The target is the S1 motif domain of polyribonucleotide nucleotidyltransferase from Bifidobacterium longum: GETYNGKVVKTTSFGAFVNLTPGTDGLLHISQIRNLANGERIDAVEDVLKEGDTVEVIVQGVDDRGKISLAIP

The starting binder is a nanobody (VHH) of 121 residues: QVQLVESGGGLVQAGGSLRLSCAASGYTLSDFIVGWFRQAPGKEREGVAAMLYDTGDTLYADSVKGRFTISRDKGKNTVYLQMDSLKPEDTATYYCAAISIFATSPEEFHWGQGTQVTVSS

Here is the predicted structure of the unmutated complex.
Amino acid sequence: GETYNGKVVKTTSFGAFVNLTPGTDGLLHISQIRNLANGERIDAVEDVLKEGDTVEVIVQGVDDRGKISLAIP
Amino acid sequence: QVQLVESGGGLVQAGGSLRLSCAASGYTLSDFIVGWFRQAPGKEREGVAAMLYDTGDTLYADSVKGRFTISRDKGKNTVYLQMDSLKPEDTATYYCAAISIFATSPEEFHWGQGTQVTVSS
């Protein structure tokens, strides 16, 4: 598959923005954050991911402009 | 242009309830995360509740779990926040927010104008 070791550049309550390569960022949204916690209760995105963290992701979808959405492998 | 319009704020006694509404126009929310942020005077804006609109998957701030419920009416392109057991600490301007699952930065958030919620003791 097309997996990447991405860098978390910003977290919000809706998910984490992750940089894959220079100029290519995507959103790892809330359902995927819960999956990363393996079903454990989480209080905030920051309980699981922090800015600067490396996280393994795959490209879940691509829109008409080439913008990506991300998922946990 | 996409617009989000909040309503339902007001003054309520501690322990009371309010229901906020957020009506979206200009496009459908099927590929969006939609939810609520709040900001009290002198504090940073904080996330309250979020929902992946298509699936209904939700996430809540710990401070509101068990008291607040986010929901949607797809037929009206509208998102709701039911707020029960309100505390003075919940006093803030509440903002509806939406972002595409394909967004690349927080600059792509769409924001409503905000509605004031005041909880008196």
């Amino acid at each position: 598959g097309e997996t990447y070791n991405g860098k978390v550049v910003k977290t919000t309550s809706f998910g984490a923005f992750v940089n894959l390569t220079p100029g290519t960022d995507g959103l790892l949204h809330i359902s995927q954050i819960r999956n990363l916690a393996n079903g454990e209760r989480i209080d905030a995105v920051e309980d699981v991911l922090k800015e600067g963290d490396t996280v393994e992701v795959i490209v879940q979808g691509v829109d008409d402009r080439g913008k990506i959405s991300l998922a946990i492998p | 242009q996409v617009q989000l319009v909040e309503s339902g704020g007001g003054l309520v006694q501690a322990g009371g309830s309010l229901r906020l509404s957020c009506a979206a126009s200009g496009y459908t929310l099927s590929d969006f995360i939609v939810g609520w942020f709040r900001q009290a005077p002198g504090k940073e804006r904080e996330g309250v509740a979020a929902m992946l609109y298509d699936t209904g998957d939700t996430l809540y701030a710990d401070s509101v779990k068990g008291r607040f419920t986010i929901s949607r009416d797809k037929g009206k392109n509208t998102v709701y926040l039911q707020m029960d057991s309100l505390k003075p600490e919940d006093t803030a301007t509440y903002y509806c927010a939406a972002i595409s699952i394909f967004a690349t930065s927080p600059e792509e958030f769409h924001w409503g104008q905000g509605t004031q919620v005041t909880v008196s003791s």

Residues are numbered sequentially along each chain, not by an antibody scheme. The site includes a strand surface bearing target F17, L27 and H29, with F14 on an adjoining loop. It extends to the strand residues G61 to D63 and K67 to S69, the helical residues I30, S31 and R34, and a loop running from R41 to A44. All structures and binding outcomes described here are computed, and none has been tested by experiment.

The first step combines M51L and L59Y in CDR2, where binder M51 only grazes target I30 and L59 lies against I30 and I42. Predicted binding is essentially unchanged, and the starting design is retained. L51 makes no steady contact, while Y59 meets target I30 and S31. The framework gains contacts with target S13, but hydrogen bonds to R34 and I42 are lost, so gains and losses may cancel.

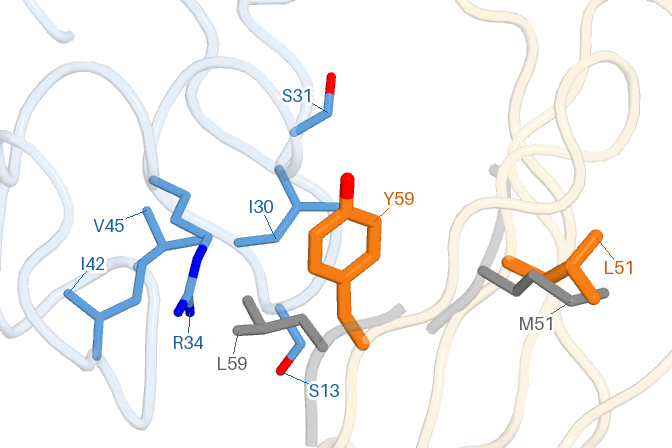
M51L and L59Y, with old side chains in gray, new ones in orange, and target residues including I30, S31 and I42 in blue. In every panel, a dashed line is a polar contact in that particular model; the discussion ignores those that don't recur across predictions.

The mutation I33E replaces a CDR1 isoleucine that rests against target F14 and H29. The variant is predicted to bind far worse. It has no reliable binding geometry, plausibly because a carboxylate must give up water to sit against these rings.

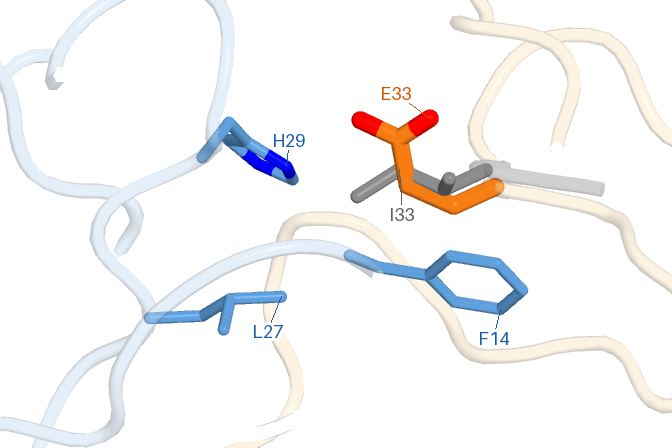
I33E beside target F14, L27 and H29.

In CDR3, F102V shortens a side chain that spans target G61 to D63 and K67 to S69. Predicted binding is reduced, and the binder's placement becomes uncertain. Valine probably cannot cover the stretch of strand surface reached by the flat phenyl ring.

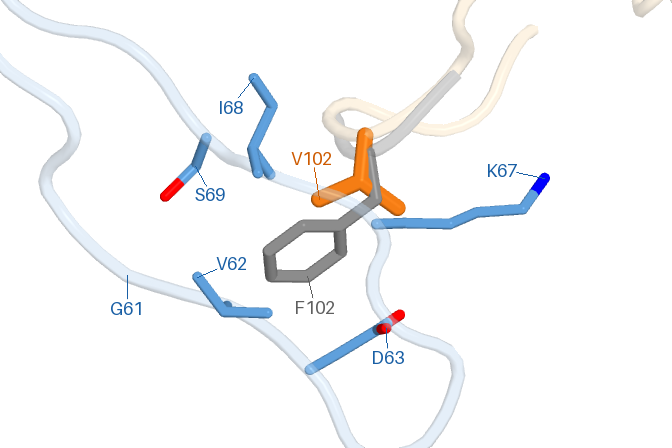
F102V with target G61 to D63 and K67 to S69.

Next, G35N adds a side chain to a CDR1 glycine in marginal contact with target F14. The predicted effect is negative. No dependable complex emerges, which suggests that the space left by glycine helps accommodate the target's ring.

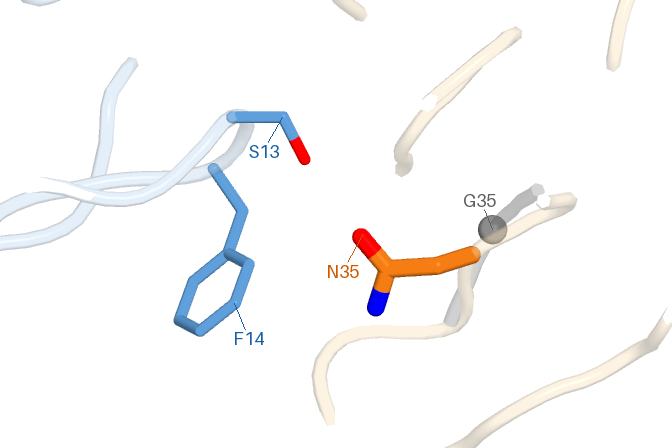
G35N near target S13 and F14.

The following step pairs I33R with G35Q, changing both the isoleucine on target F14 and H29 and the glycine near F14. Predicted binding is greatly reduced, and the new contacts cannot be assigned. The two effects are not separable, although the result agrees with the single mutations in suggesting that polar bulk suits this region poorly.

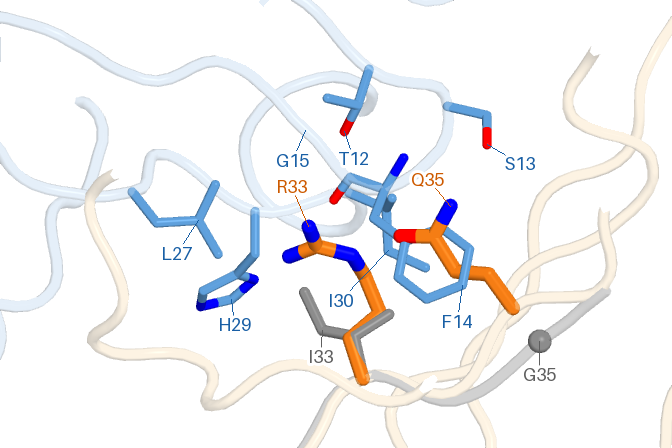
I33R and G35Q laid onto the earlier design's pose, with target residues including F14, L27 and H29.

With L52Y, an aromatic ring replaces a CDR2 leucine that only skims target H29, I30 and S31. This design is predicted to bind better and becomes the best design so far. Y52 sits against target H29, while binder I33 now reaches I30 and binder D57 gains a hydrogen bond to S31. The broad ring probably matches the histidine better than leucine does and helps settle the neighbouring residues.

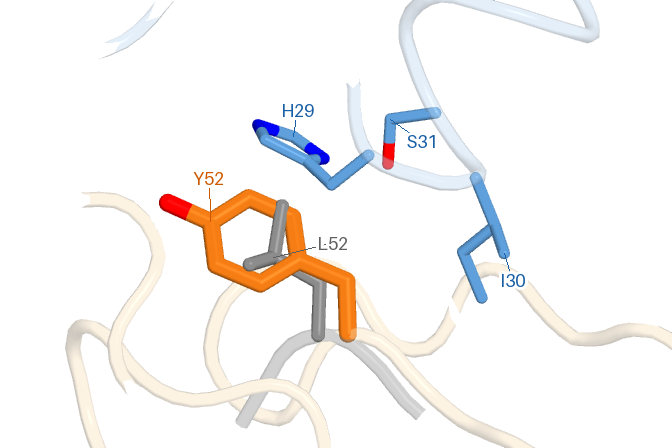
L52Y beside target H29, I30 and S31.

On this background, T58Q and A103Y alter two lightly engaged residues, binder T58 near target I30 and R34, and binder A103 near F17, G26 and L27. The pair is predicted to be very harmful. The complex is poorly defined; crowding by the tyrosine is a reasonable explanation, but the glutamine may also contribute.

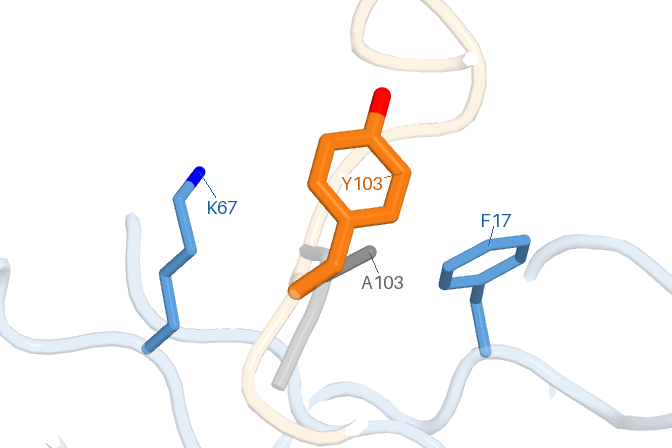
A103Y with target F17 and K67.

A103I alone then enlarges the alanine lying just within reach of target F17, G26 and L27. The predicted effect is strongly negative, with no trustworthy placement of the binder. Alanine's sparse contacts apparently do not signal spare room, and CDR3 may run too close to the target strand to admit a branched side chain.

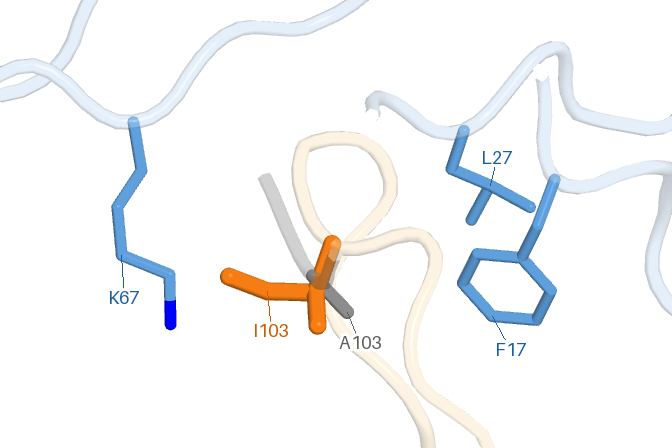
A103I superimposed on the earlier design's pose, with target F17, L27 and K67.

The mutation I33V removes one carbon from the side chain that now touches target F14, H29 and I30. Predicted binding is improved, and V33 is carried forward with Y52. Valine touches the same target residues, so the contacts do not explain the gain. It may fit with less strain while keeping the nonpolar character that glutamate and arginine lack.

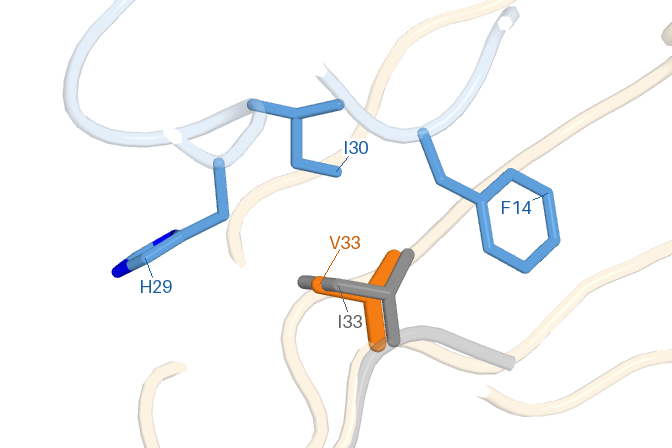
I33V against target F14, H29 and I30.

The next step combines D57E with A103I. Binder D57 has a hydrogen bond to target S31 and a salt bridge to R34, while A103 remains close to F17, G26 and L27. The variant is predicted to bind far worse than the best design so far, and its interface is unresolved. Because A103I alone has a similar effect, little can be concluded about glutamate at position 57.

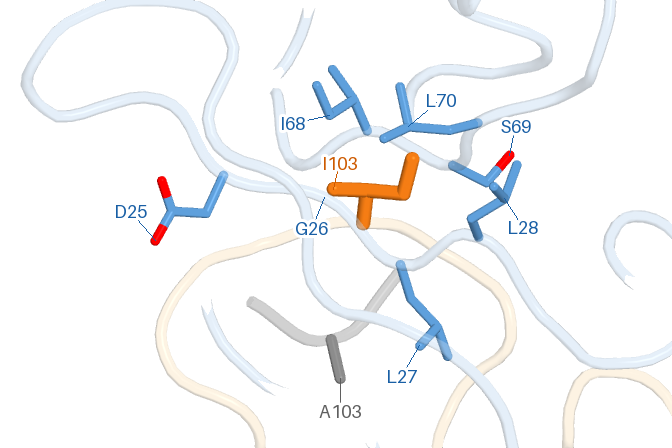
A103I placed on the earlier design's pose, with target D25 to L28 and I68 to L70.

Two CDR3 mutations follow, I99L and T104S, at residues that contact target F14 and F17, and target D25, respectively. Together they are predicted to be helpful, and both are kept. L99 retains the two phenylalanines and also reaches target L27. S104 stays on target D25 and adds a hydrogen bond to K67, and the backbone of binder A103 forms a hydrogen bond with that of target L27. Both mutations remove a branch next to the main chain, which may let the loop lie closer to the strand, although this step cannot apportion the credit.

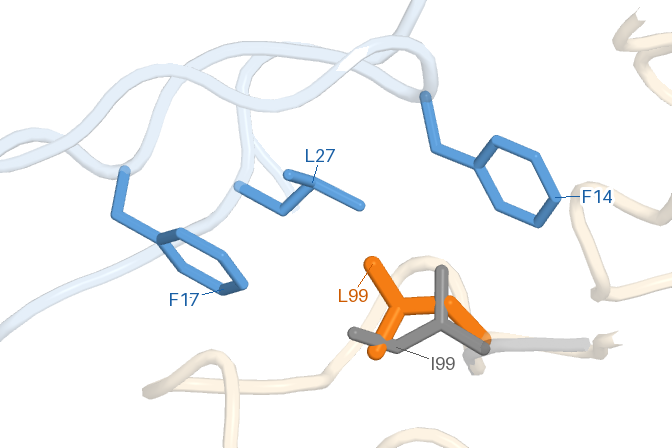
I99L among target F14, F17 and L27.

L99F then puts a ring in place of the leucine nestled among target F14, F17 and L27. Predicted binding is sharply reduced, and no convincing arrangement of the chains is found. Aromatic neighbours can favor another ring, but this space appears better sized for an aliphatic side chain.

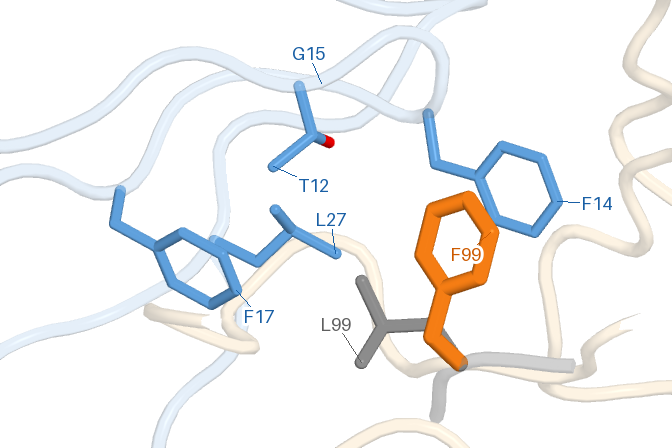
L99F overlaid on the earlier design's pose, with target residues including F14, F17 and L27.

S104A removes the hydroxyl from the serine that touches target D25 and hydrogen-bonds to K67. The mutation is predicted to be harmless, but offers no clear gain, and serine stays. Alanine keeps the D25 contact without the hydrogen bond, so that bond seems dispensable. The earlier benefit of I99L with T104S more likely comes from the leucine, from losing threonine's methyl group, or from both.

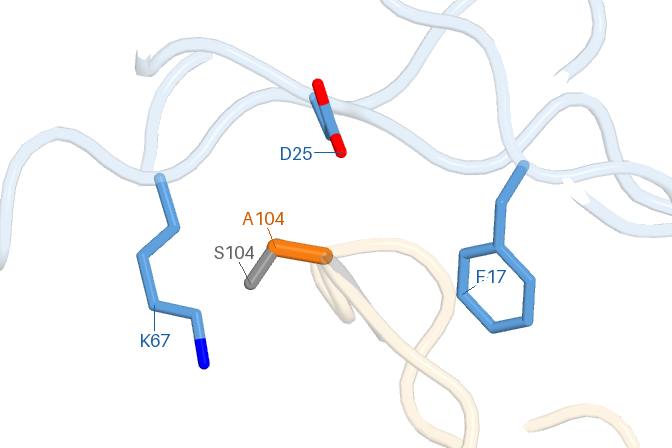
S104A with target F17, D25 and K67.

In CDR2, M51D and L59I change a methionine at the fringe of target I30 and a leucine that now lies on I42 and A44. This variant is predicted to bind worse. D51 remains peripheral and I59 adds target D43 to its contacts, but binder V33 loses I30 and binder D57 loses its hydrogen bond to S31. Either mutation might shift CDR2 at the expense of these neighbouring interactions.

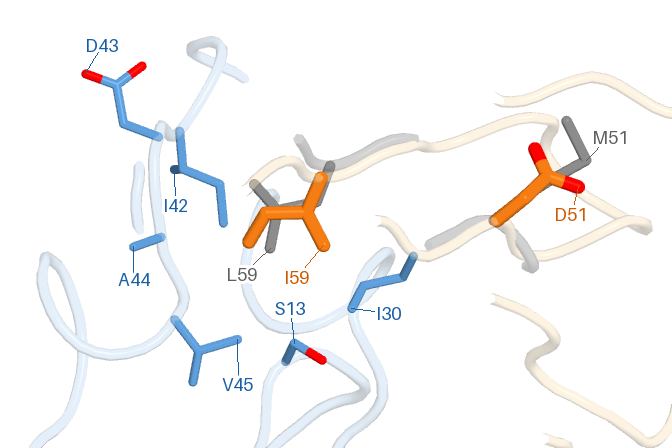
M51D and L59I with target residues including I30, I42, D43 and A44.

T58D and A98L come next, at a threonine loosely adjoining target I30 and R34 and an alanine that just reaches F14. Predicted binding is about the same, and neither is adopted. D58 forms a salt bridge and a backbone hydrogen bond with target R41, and close approaches between like charges at binder D62 and K65 disappear. However, L98 adds no firm contact and binder V33 loses target I30. That loss may offset the gains, or the new charge pair may be worth little in competition with water.

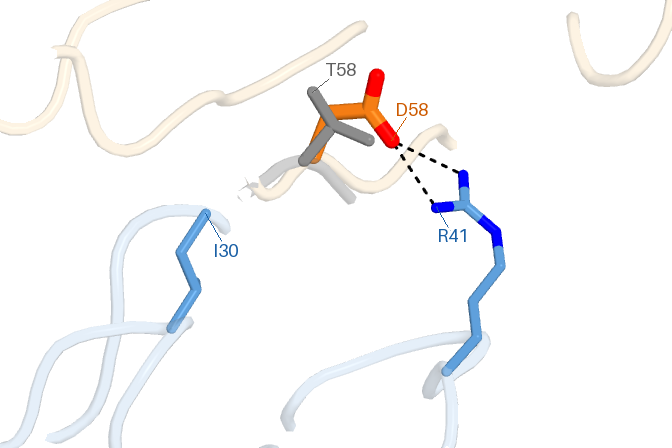
T58D near target I30 and R41.

The pair I101F and F102Y enlarges adjacent CDR3 residues, with I101 resting on target H29 and S69 and F102 covering G61 to D63 and K67 to S69. The predicted effect is large and negative. Without a reliable structure the cause remains open: a ring may be too bulky at position 101, or the added hydroxyl may find no room at 102.

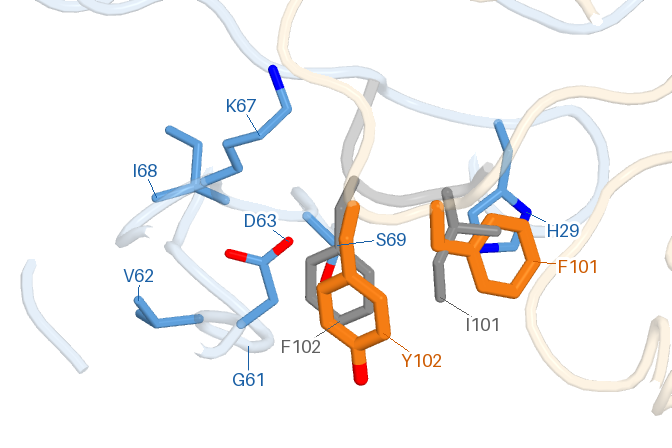
I101F and F102Y laid onto the earlier design's pose, with target H29, G61 to D63 and K67 to S69.

S105L replaces a CDR3 serine that makes only glancing contact with target F17. It is predicted to be very harmful, leaving the binding mode uncertain. Although leucine suits phenylalanine chemically, the loop may need a small or polar residue here to hold its shape.

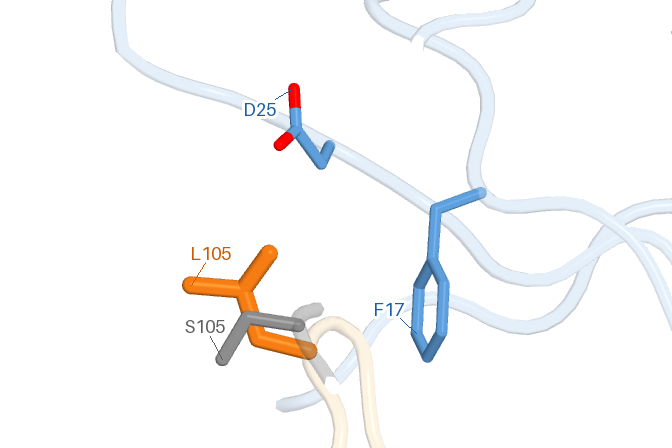
S105L beside target F17 and D25.

L99Y substitutes tyrosine for the leucine in contact with target F14, F17 and L27. The design is predicted to bind far worse and yields no credible interface. Since phenylalanine behaves similarly, the size and rigidity of the ring are likelier causes than the hydroxyl.

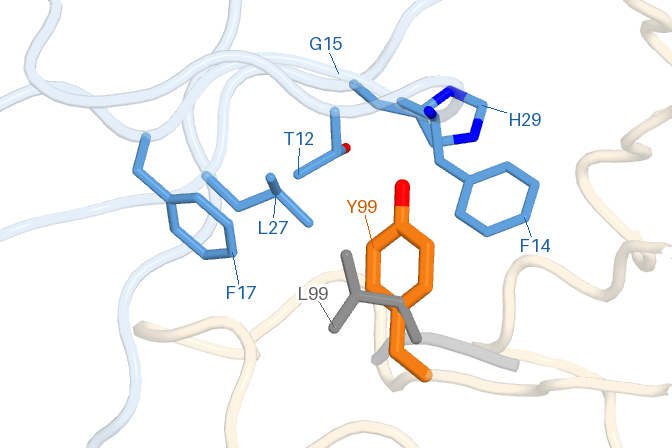
L99Y with target residues including F14, F17, L27 and H29.

D57L exchanges the aspartate that engages target S31 and R34 for a nonpolar residue of similar shape. Predicted binding is greatly reduced, and the binder cannot be placed with confidence. Leucine can form neither the hydrogen bond nor the salt bridge, which suggests that these polar interactions matter.

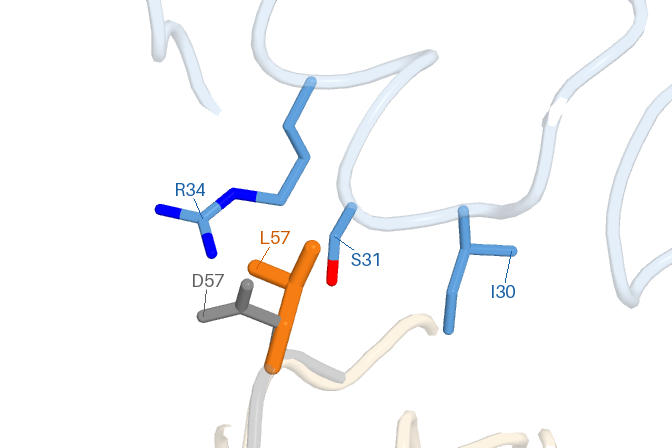
D57L superimposed on the earlier design's pose, with target I30, S31 and R34.

The best design overall carries I33V, L52Y, I99L and T104S, and is predicted to bind far better than the starting nanobody. Its sequence is: QVQLVESGGGLVQAGGSLRLSCAASGYTLSDFVVGWFRQAPGKEREGVAAMYYDTGDTLYADSVKGRFTISRDKGKNTVYLQMDSLKPEDTATYYCAALSIFASSPEEFHWGQGTQVTVSS

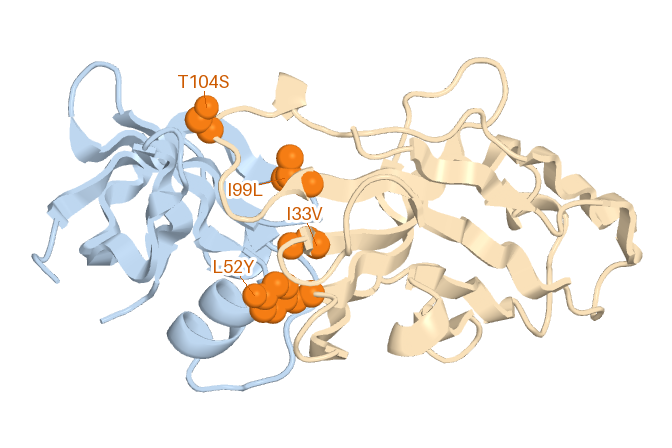
The final complex, with the target in pale blue, the binder in pale orange, and side chains that differ from the start as orange spheres.

In this confidently modelled complex, target F14 is surrounded by binder V33, F37, A50, A97, L99 and F109, while target F17 meets L99, A103 and P106. The predictions favor closely fitted nonpolar side chains here, with valine at binder position 33 and an aliphatic residue such as leucine at 99. They favor aromatic rings at two other places, tyrosine at 52 against target H29 and phenylalanine at 102 across the strands around V62 and I68. Among polar contacts, the best supported is aspartate at 57 facing target S31 and R34. The hydrogen bond from binder position 104 appears optional, with serine and alanine serving about equally.

The predictions also favor keeping binder G35, A103 and S105 small, even though their side-chain contacts look modest, and leaving I101 and F102 together as they are. The changes to avoid are a charge at position 33, a ring at 99, a short side chain at 102, a nonpolar replacement at 57, and added bulk where CDR3 runs beside target F17 and L27.